# Side-chain chemistry at a nanobody interface with a VRR-NUC protein

The target is a VRR-NUC domain-containing protein, and the sequence used here may be just one domain of it.

Target sequence: MKSREAQEQAVVISWCKMQENIYPALKNIYAIPNGGYRNKIEAKNLKLQGVKSGVPDLHLAYPNSFYHGLYIEMKWGKNKPTENQEDWIKRLSAVGYKCEVCWSSEEGIEVIKQYLGIK

The binding site spans helices, strand and loops. One helical stretch of the target presents Glu86, Ile89, Lys90, Ser93 and Ala94, and another presents Glu107, Glu110, Val111, Gln114 and Tyr115. A strand supplies Lys98 through Val101, and loops add the aromatic residues Phe66, Tyr67 and Trp103.

The binder is a nanobody (VHH), whose three recognition loops are CDR1, CDR2 and CDR3.

Starting binder sequence: QLQLQESGPGLVKPSETLSLTCTVSGGSINSIDYRWGWIRQPPGKGLEWIGHIDQSGFTSYNPSLENRVTISVDTSKNQFSLKLSSVTAADTAVYYCARRKLTSSDFDHRGQGTLVTVSS

Predicted structure:
Amino acid sequence: MKSREAQEQAVVISWCKMQENIYPALKNIYAIPNGGYRNKIEAKNLKLQGVKSGVPDLHLAYPNSFYHGLYIEMKWGKNKPTENQEDWIKRLSAVGYKCEVCWSSEEGIEVIKQYLGIK
Amino acid sequence: QLQLQESGPGLVKPSETLSLTCTVSGGSINSIDYRWGWIRQPPGKGLEWIGHIDQSGFTSYNPSLENRVTISVDTSKNQFSLKLSSVTAADTAVYYCARRKLTSSDFDHRGQGTLVTVSS
């Protein structure tokens, strides 16, 4: 059973896949694994392979005239970014990425549209 | 300590451009932590988001207004502005400038508000 944040994220990804033949930049969005494993051996192996906690959930690896790319942190309800997630957002913003926090798939889709300048 | 102050004409003729400036004091507009925006409240109605701008000049607009709205920033004057073209009586409202944290869904500071009336 998937969390509501995960469900909203899947809707954003589904929309991107539905639209990518019209807007090829959308082919460059992907999800970043953030942890959440209960198996200690798997978590250690993923950490050794470079998986880091707190990284924003989605990366659109496509530049616009202002930014090198777009990162999106997905949230739901009254949830807020954790301290670790806020630290990532600040570091990425400081080096020229646009970072957004979205509390619904509708917000996530709108952020992507505005980032790319599409309708 | 942070203060946001709206300024501009309180009366605008139909079909002309509404123009407002927000002057920020007690804090810097040149920060990656914040977005700077405009909201309005027409008489007897709720608040309506117009749009916001970051320190780099990147803007996001309410889709219902985006063809008529321009928000700009002047970091040297610590100011940001609103232009709304082709106004009608429906654009009569109290206009507020406001600040939003990057990590928040809502504005955390706003100005006192200024009434702009669109009338012949």

Residues are numbered sequentially along each chain, without an antibody numbering scheme. All structures and outcomes here are computed predictions, untested by experiment. Each candidate is made from the best design so far, called the current lead, and is compared with it.

## Contacts across the three binder loops

The first candidate carries Ser104Pro in CDR3, and its predicted affinity is diminished relative to the starting design. The serine only grazes the target's Trp103, and the proline variant cannot be placed on the target with confidence. So faint a contact does not explain the loss, though proline may restrict the backbone to a shape that suits the loop less well.

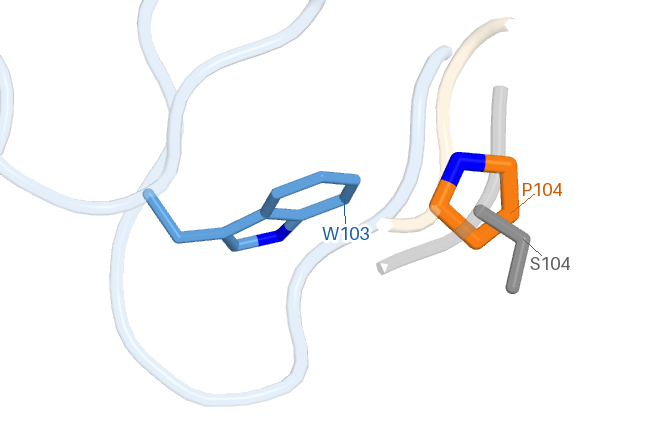
Ser104Pro near target Trp103, laid onto the earlier design's pose, with the old side chain gray, the new one orange and target residues blue. Each close-up shows one of several predicted models, with close polar atoms joined by dashes; the text counts only contacts that most of the models share.

The Arg35Leu variant, in CDR1, shows poorer predicted binding. The arginine forms a salt bridge with target Glu100 and a hydrogen bond to the backbone of target Cys99, although it also lies near the positive charge of target Lys98. With leucine, no reliable binding arrangement emerges. A hydrocarbon side chain probably suits this polar patch badly because it cannot form hydrogen bonds.

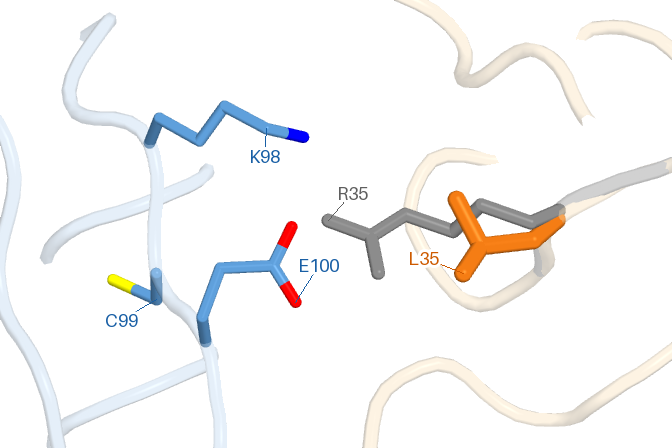
Arg35Leu laid onto the earlier pose, with target Lys98, Cys99 and Glu100.

Modelled binding strength for Ser60Asp, in CDR2, is lower than for the current lead. The serine rests against target Gln114, while the aspartate variant's placement is uncertain. One possible cause is the added negative charge in the neighbourhood of target Glu100.

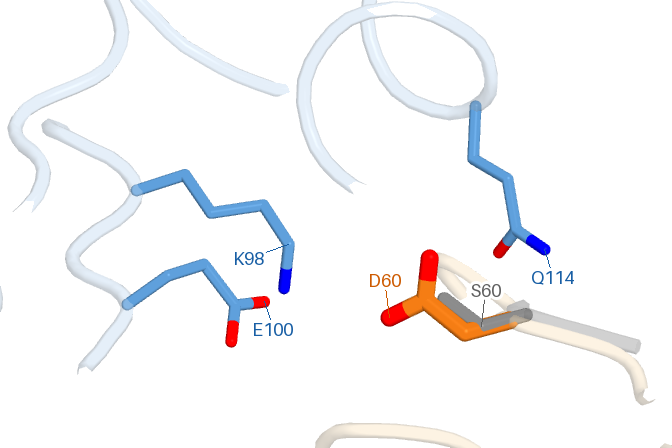
Ser60Asp with target Lys98, Glu100 and Gln114.

As far as predicted binding goes, combining Asp54Ser in CDR2 with Ser104Val in CDR3 is detrimental. Binder Asp54 hydrogen-bonds to target Tyr67 and forms a salt bridge with target Lys98, whereas binder Ser104 hardly meets the target. The double mutant yields no dependable complex. Loss of the salt bridge is a plausible cause, but the effects of the two mutations cannot be separated.

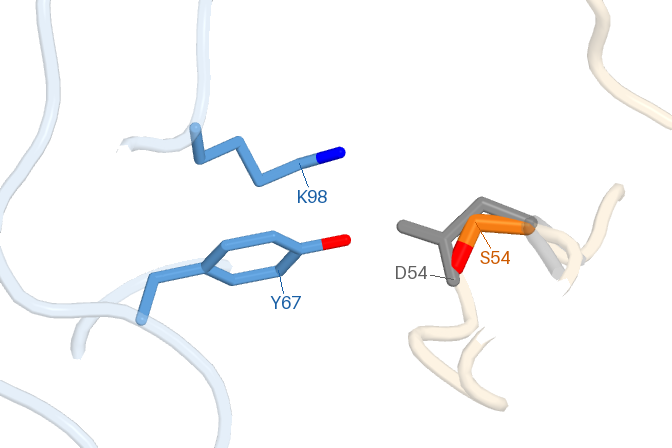
Asp54Ser laid onto the earlier pose, with target Tyr67 and Lys98.

Ser105Ala, in CDR3, is predicted to be affinity-neutral. Serine and alanine both lie against target Trp103, which suggests that the hydroxyl adds little to this contact. The mutation is not carried forward, and the starting design remains the current lead.

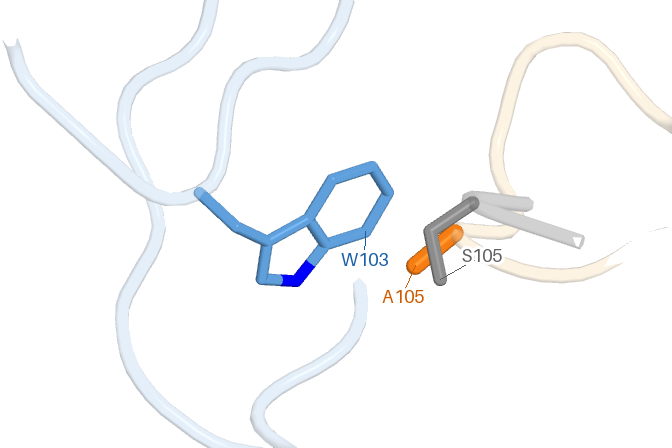
Ser105Ala beside target Trp103.

## The surface around target Tyr67 and Lys98

With Phe58Lys in CDR2, computed affinity is diminished versus the current lead. The phenylalanine ring nestles against the target's Phe66, Tyr67, Lys98 and Tyr115. The lysine variant has no trustworthy placement, so the reason must be inferred: it gives up a flat ring among aromatic neighbours and would bring a positive charge toward target Lys98.

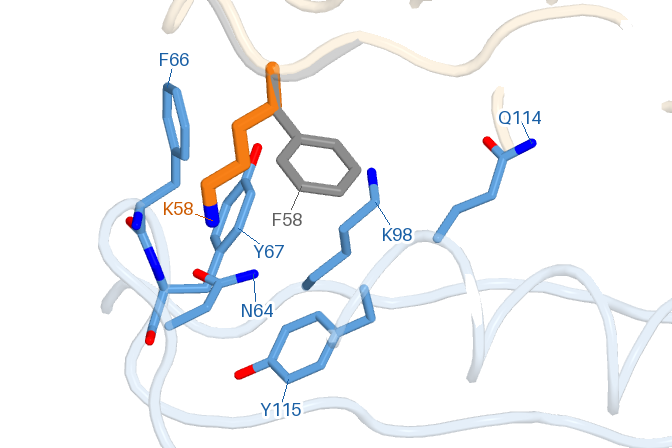
Phe58Lys laid onto the earlier pose, with target residues including Phe66, Tyr67, Lys98 and Tyr115.

The Phe58Val variant shows poorer predicted binding, and its position on the target is also unresolved. Valine is hydrophobic, but it is short and branched and probably cannot span the surface that the ring covers. Hydrophobicity alone appears insufficient here.

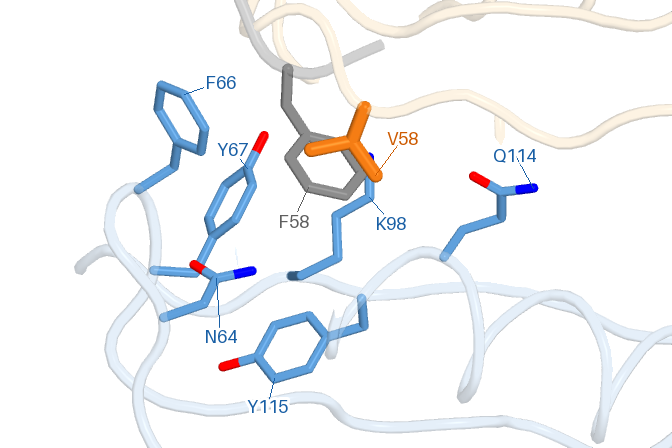
Phe58Val among target Asn64, Phe66, Tyr67, Lys98, Gln114 and Tyr115.

Binding for the CDR2 mutation Asp54Leu is expected to be weaker than for the current lead. Leucine resembles aspartate in shape, but it can provide neither the hydrogen bond to target Tyr67 nor the salt bridge to target Lys98. No convincing complex is obtained. Because this mutation stands alone, it gives more direct evidence that the carboxylate matters.

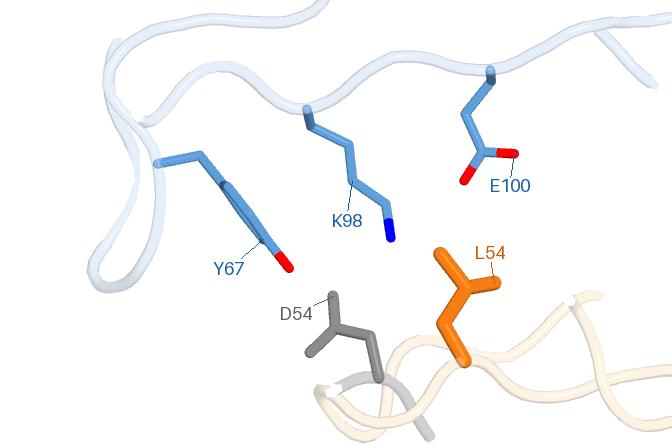
Asp54Leu with target Tyr67, Lys98 and Glu100.

Arg35His, in CDR1, is predicted to be strongly affinity-enhancing. The arginine's links to target Glu100 and the Cys99 backbone disappear, but so does its like-charge encounter with target Lys98. Histidine instead forms a hydrogen bond with that lysine. Elsewhere, binder Thr103 gains a contact with target Ile89.

Leucine also removes the charge at this position, yet it fares worse than arginine, so relief of repulsion is unlikely to be the whole explanation. Histidine is compact, usually neutral and still polar, which may let it avoid the repulsion while giving the lysine a partner. This candidate becomes the current lead.

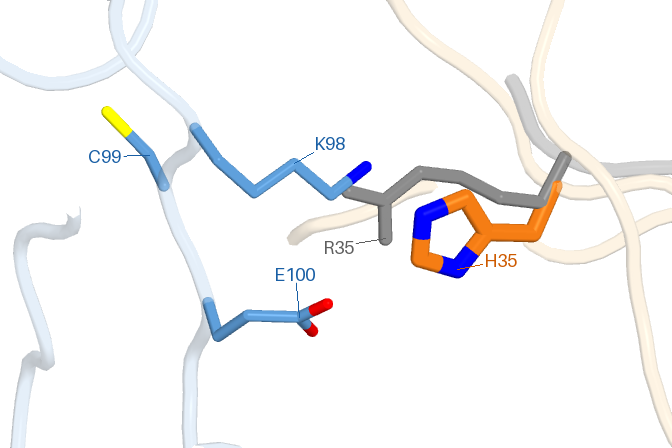
Arg35His with target Lys98, Cys99 and Glu100.

With Ser56Arg in CDR2, predicted affinity is about the same as the current lead's. The serine hydrogen-bonds to target Tyr67, while arginine lies against that tyrosine and hydrogen-bonds to the backbone of target Phe66. The exchange appears roughly even, and the lead keeps its serine.

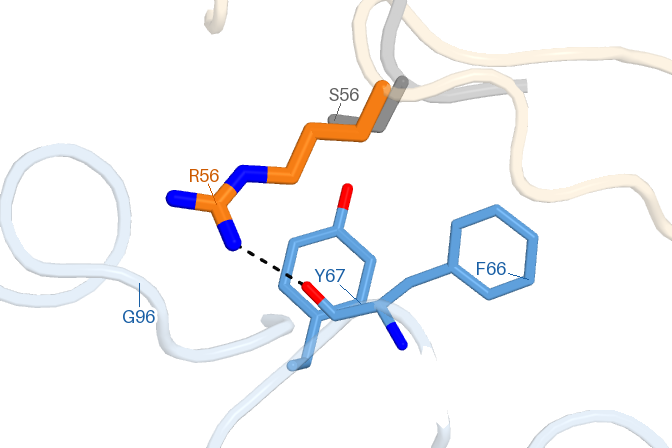
Ser56Arg with target Phe66, Tyr67 and Gly96.

The Phe58Tyr variant shows far poorer modelled binding. The new ring still meets target Phe66, Tyr67 and Lys98, but it loses Tyr115, and the binder shifts on the target. Also lost are the salt bridge from binder Asp33 to target Lys90, the hydrogen bond from binder Ser56 to target Tyr67, and the contact of binder Ser60 with target Gln114. The added hydroxyl probably does not fit in the original arrangement, so even a conservative mutation can disturb distant contacts. Phenylalanine stays.

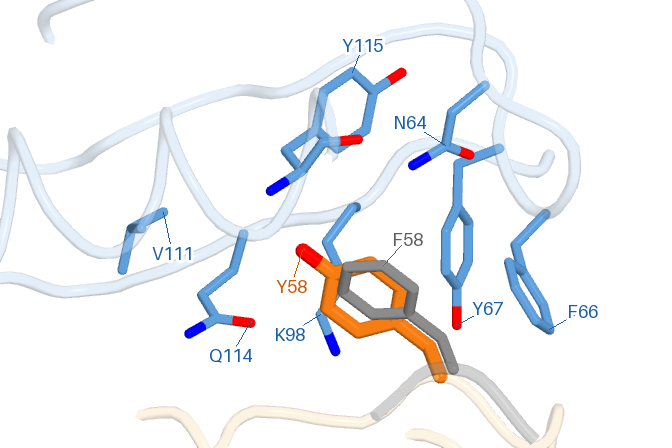
Phe58Tyr with target residues including Phe66, Tyr67, Lys98, Gln114 and Tyr115.

## The target helices and adjoining loops

Computed binding strength for Ile32Leu, in CDR1, is about level with the current lead. Both isomers rest against target Ala94, so this contact seems tolerant of where the side chain branches. The salt bridge between binder Asp33 and target Lys90 disappears without an evident penalty, suggesting that it is not essential. The lead retains isoleucine.

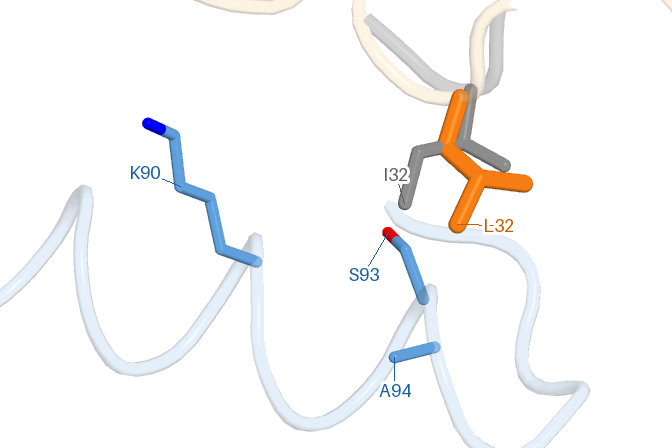
Ile32Leu with target Lys90, Ser93 and Ala94.

For predicted binding, the CDR2 pair Thr59Ala and Ser60Leu is beneficial. Binder position 59 only brushes target Gln114, whether it holds threonine or alanine. At position 60, leucine keeps the serine's contact with Gln114 and also reaches target Val111. In the binder's framework, Glu66 comes against target Gln114 but also approaches the like charge of target Glu110, while binder Thr103 loses touch with target Pro81.

Extra nonpolar contact with the helix is a reasonable explanation for the net gain, although neither mutation is tested alone. Both join His35 in the current lead.

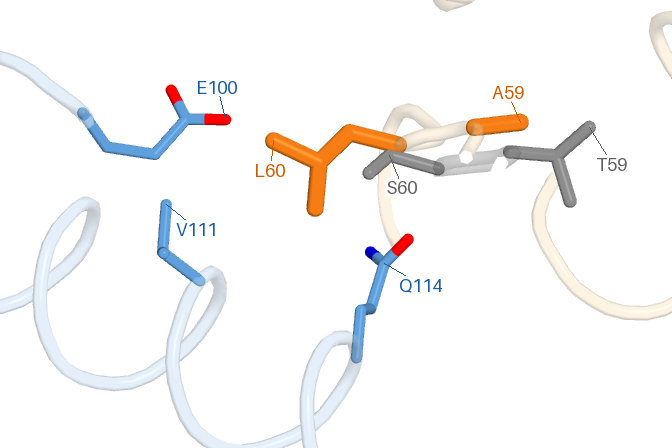
Ser60Leu and Thr59Ala with target Glu100, Val111 and Gln114.

Ser105Arg, in CDR3, is computed to be affinity-enhancing. Arginine preserves the contact with target Trp103 and adds a salt bridge to target Glu107 and a hydrogen bond to the backbone of target Gly77. Binder Glu66 meanwhile loses its contact with target Gln114. Serine and alanine reach only the tryptophan, so the benefit probably comes from a long side chain delivering a charged tip to more distant partners. Arg105 is carried forward in the current lead.

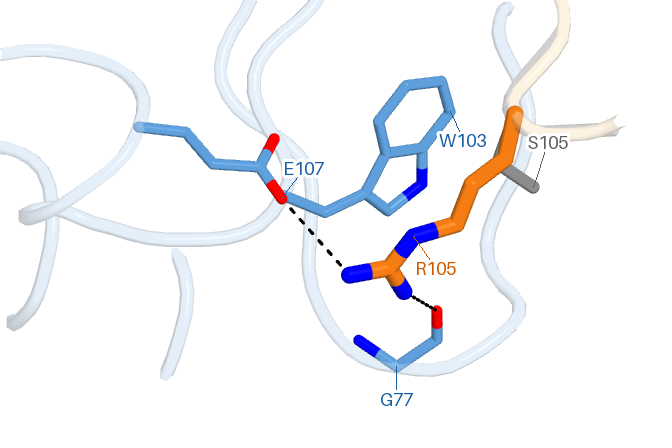
Ser105Arg with target Gly77, Trp103 and Glu107.

With Phe58Val in CDR2 and Ser104Ile in CDR3 together, predicted affinity is greatly diminished. In the current lead, the phenylalanine contacts target Phe66, Tyr67, Lys98, Gln114 and Tyr115, and valine keeps only Phe66. Isoleucine, like serine, merely skims target Trp103.

New contacts from binder Ser56 to target Phe66 and from binder Leu60 to target Glu110 do not compensate. The hydrogen bonds from the backbone of binder Tyr61 to target Gln114 and from binder Arg105 to target Gly77 are lost as well. The earlier result for Phe58Val alone points to the missing ring as a contributor, though isoleucine may add to the damage. Neither mutation is kept.

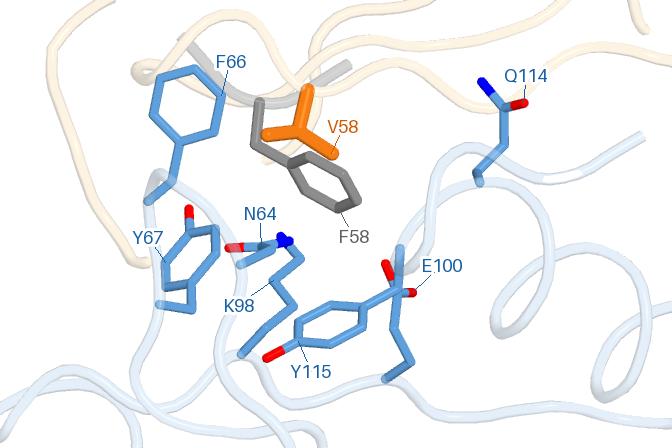
Phe58Val with target residues including Phe66, Tyr67, Lys98, Gln114 and Tyr115.

## CDR3 near target Glu86 and Trp103

The Thr103His variant shows poorer computed binding. Threonine sits against target Glu86 and Ile89, while histidine stays against Glu86 and hydrogen-bonds to it but leaves Ile89. Binder Glu66 regains its contact with target Gln114, but binder Phe58 loses its own, and binder Ile32 parts from target Ser93. The new hydrogen bond apparently does not repay the lost packing, and the lead keeps threonine.

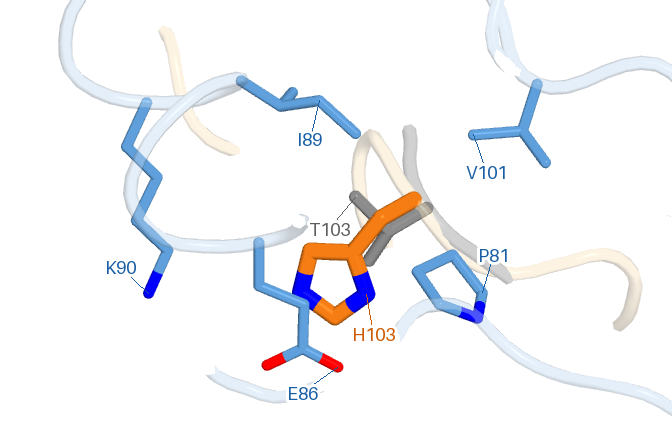
Thr103His with target Pro81, Glu86, Ile89, Lys90 and Val101.

Predicted binding strength for Arg105Pro is lower than for the current lead. Proline still touches target Trp103, but it lacks the salt bridge to target Glu107 and the hydrogen bond to target Gly77. This supports the inference that arginine's polar tip is useful, although proline may also constrain the loop. Arginine stays.

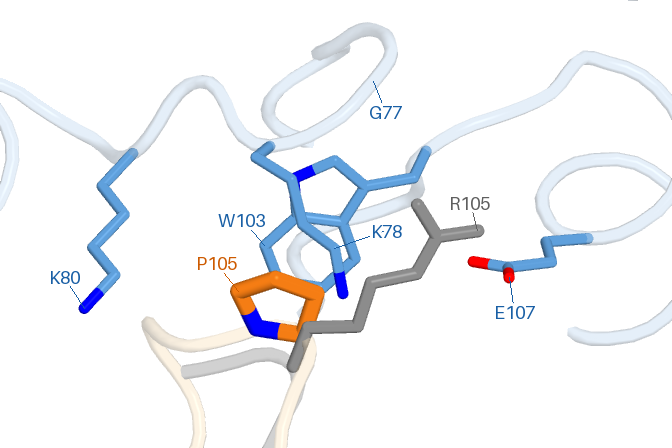
Arg105Pro with target Gly77, Lys78, Lys80, Trp103 and Glu107.

## The interface as a whole

The best design of the series combines Arg35His, Thr59Ala, Ser60Leu and Ser105Arg. It is predicted to bind far better than the starting design, and its interface is modelled with confidence.

Final binder sequence: QLQLQESGPGLVKPSETLSLTCTVSGGSINSIDYHWGWIRQPPGKGLEWIGHIDQSGFALYNPSLENRVTISVDTSKNQFSLKLSSVTAADTAVYYCARRKLTSRDFDHRGQGTLVTVSS

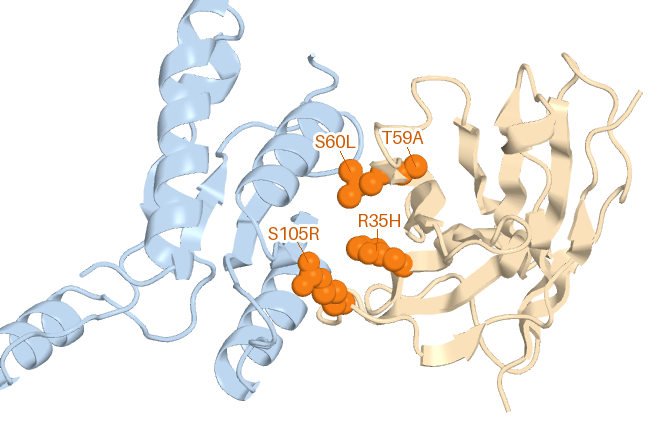
The whole final complex, with the target pale blue, the binder pale orange and the side chains that differ from the start as orange spheres.

The predictions favor a binder that meets target Lys98 in complementary ways. Binder His35 offers it a hydrogen bond, binder Asp54 supplies an opposite charge while also bonding to target Tyr67, and binder Phe58 covers both the lysine and the neighbouring aromatic residues. Position 58 appears especially demanding, since lysine, valine and even tyrosine all fare worse than phenylalanine.

Farther out, the predictions favor nonpolar Leu60 against target Gln114, in company with Ala59. In CDR3, they favor compact Thr103 against target Glu86 and Ile89, and long, positive Arg105 reaching past target Trp103 to Glu107 and Gly77. Binder positions 32 and 56 each tolerate the one alternative tried.

The choices to avoid in the binder, on these predictions, are arginine or leucine at position 35, loss of the carboxylate at 54, replacement of the plain phenyl ring at 58, aspartate at 60, histidine at 103, and proline at 104 or 105.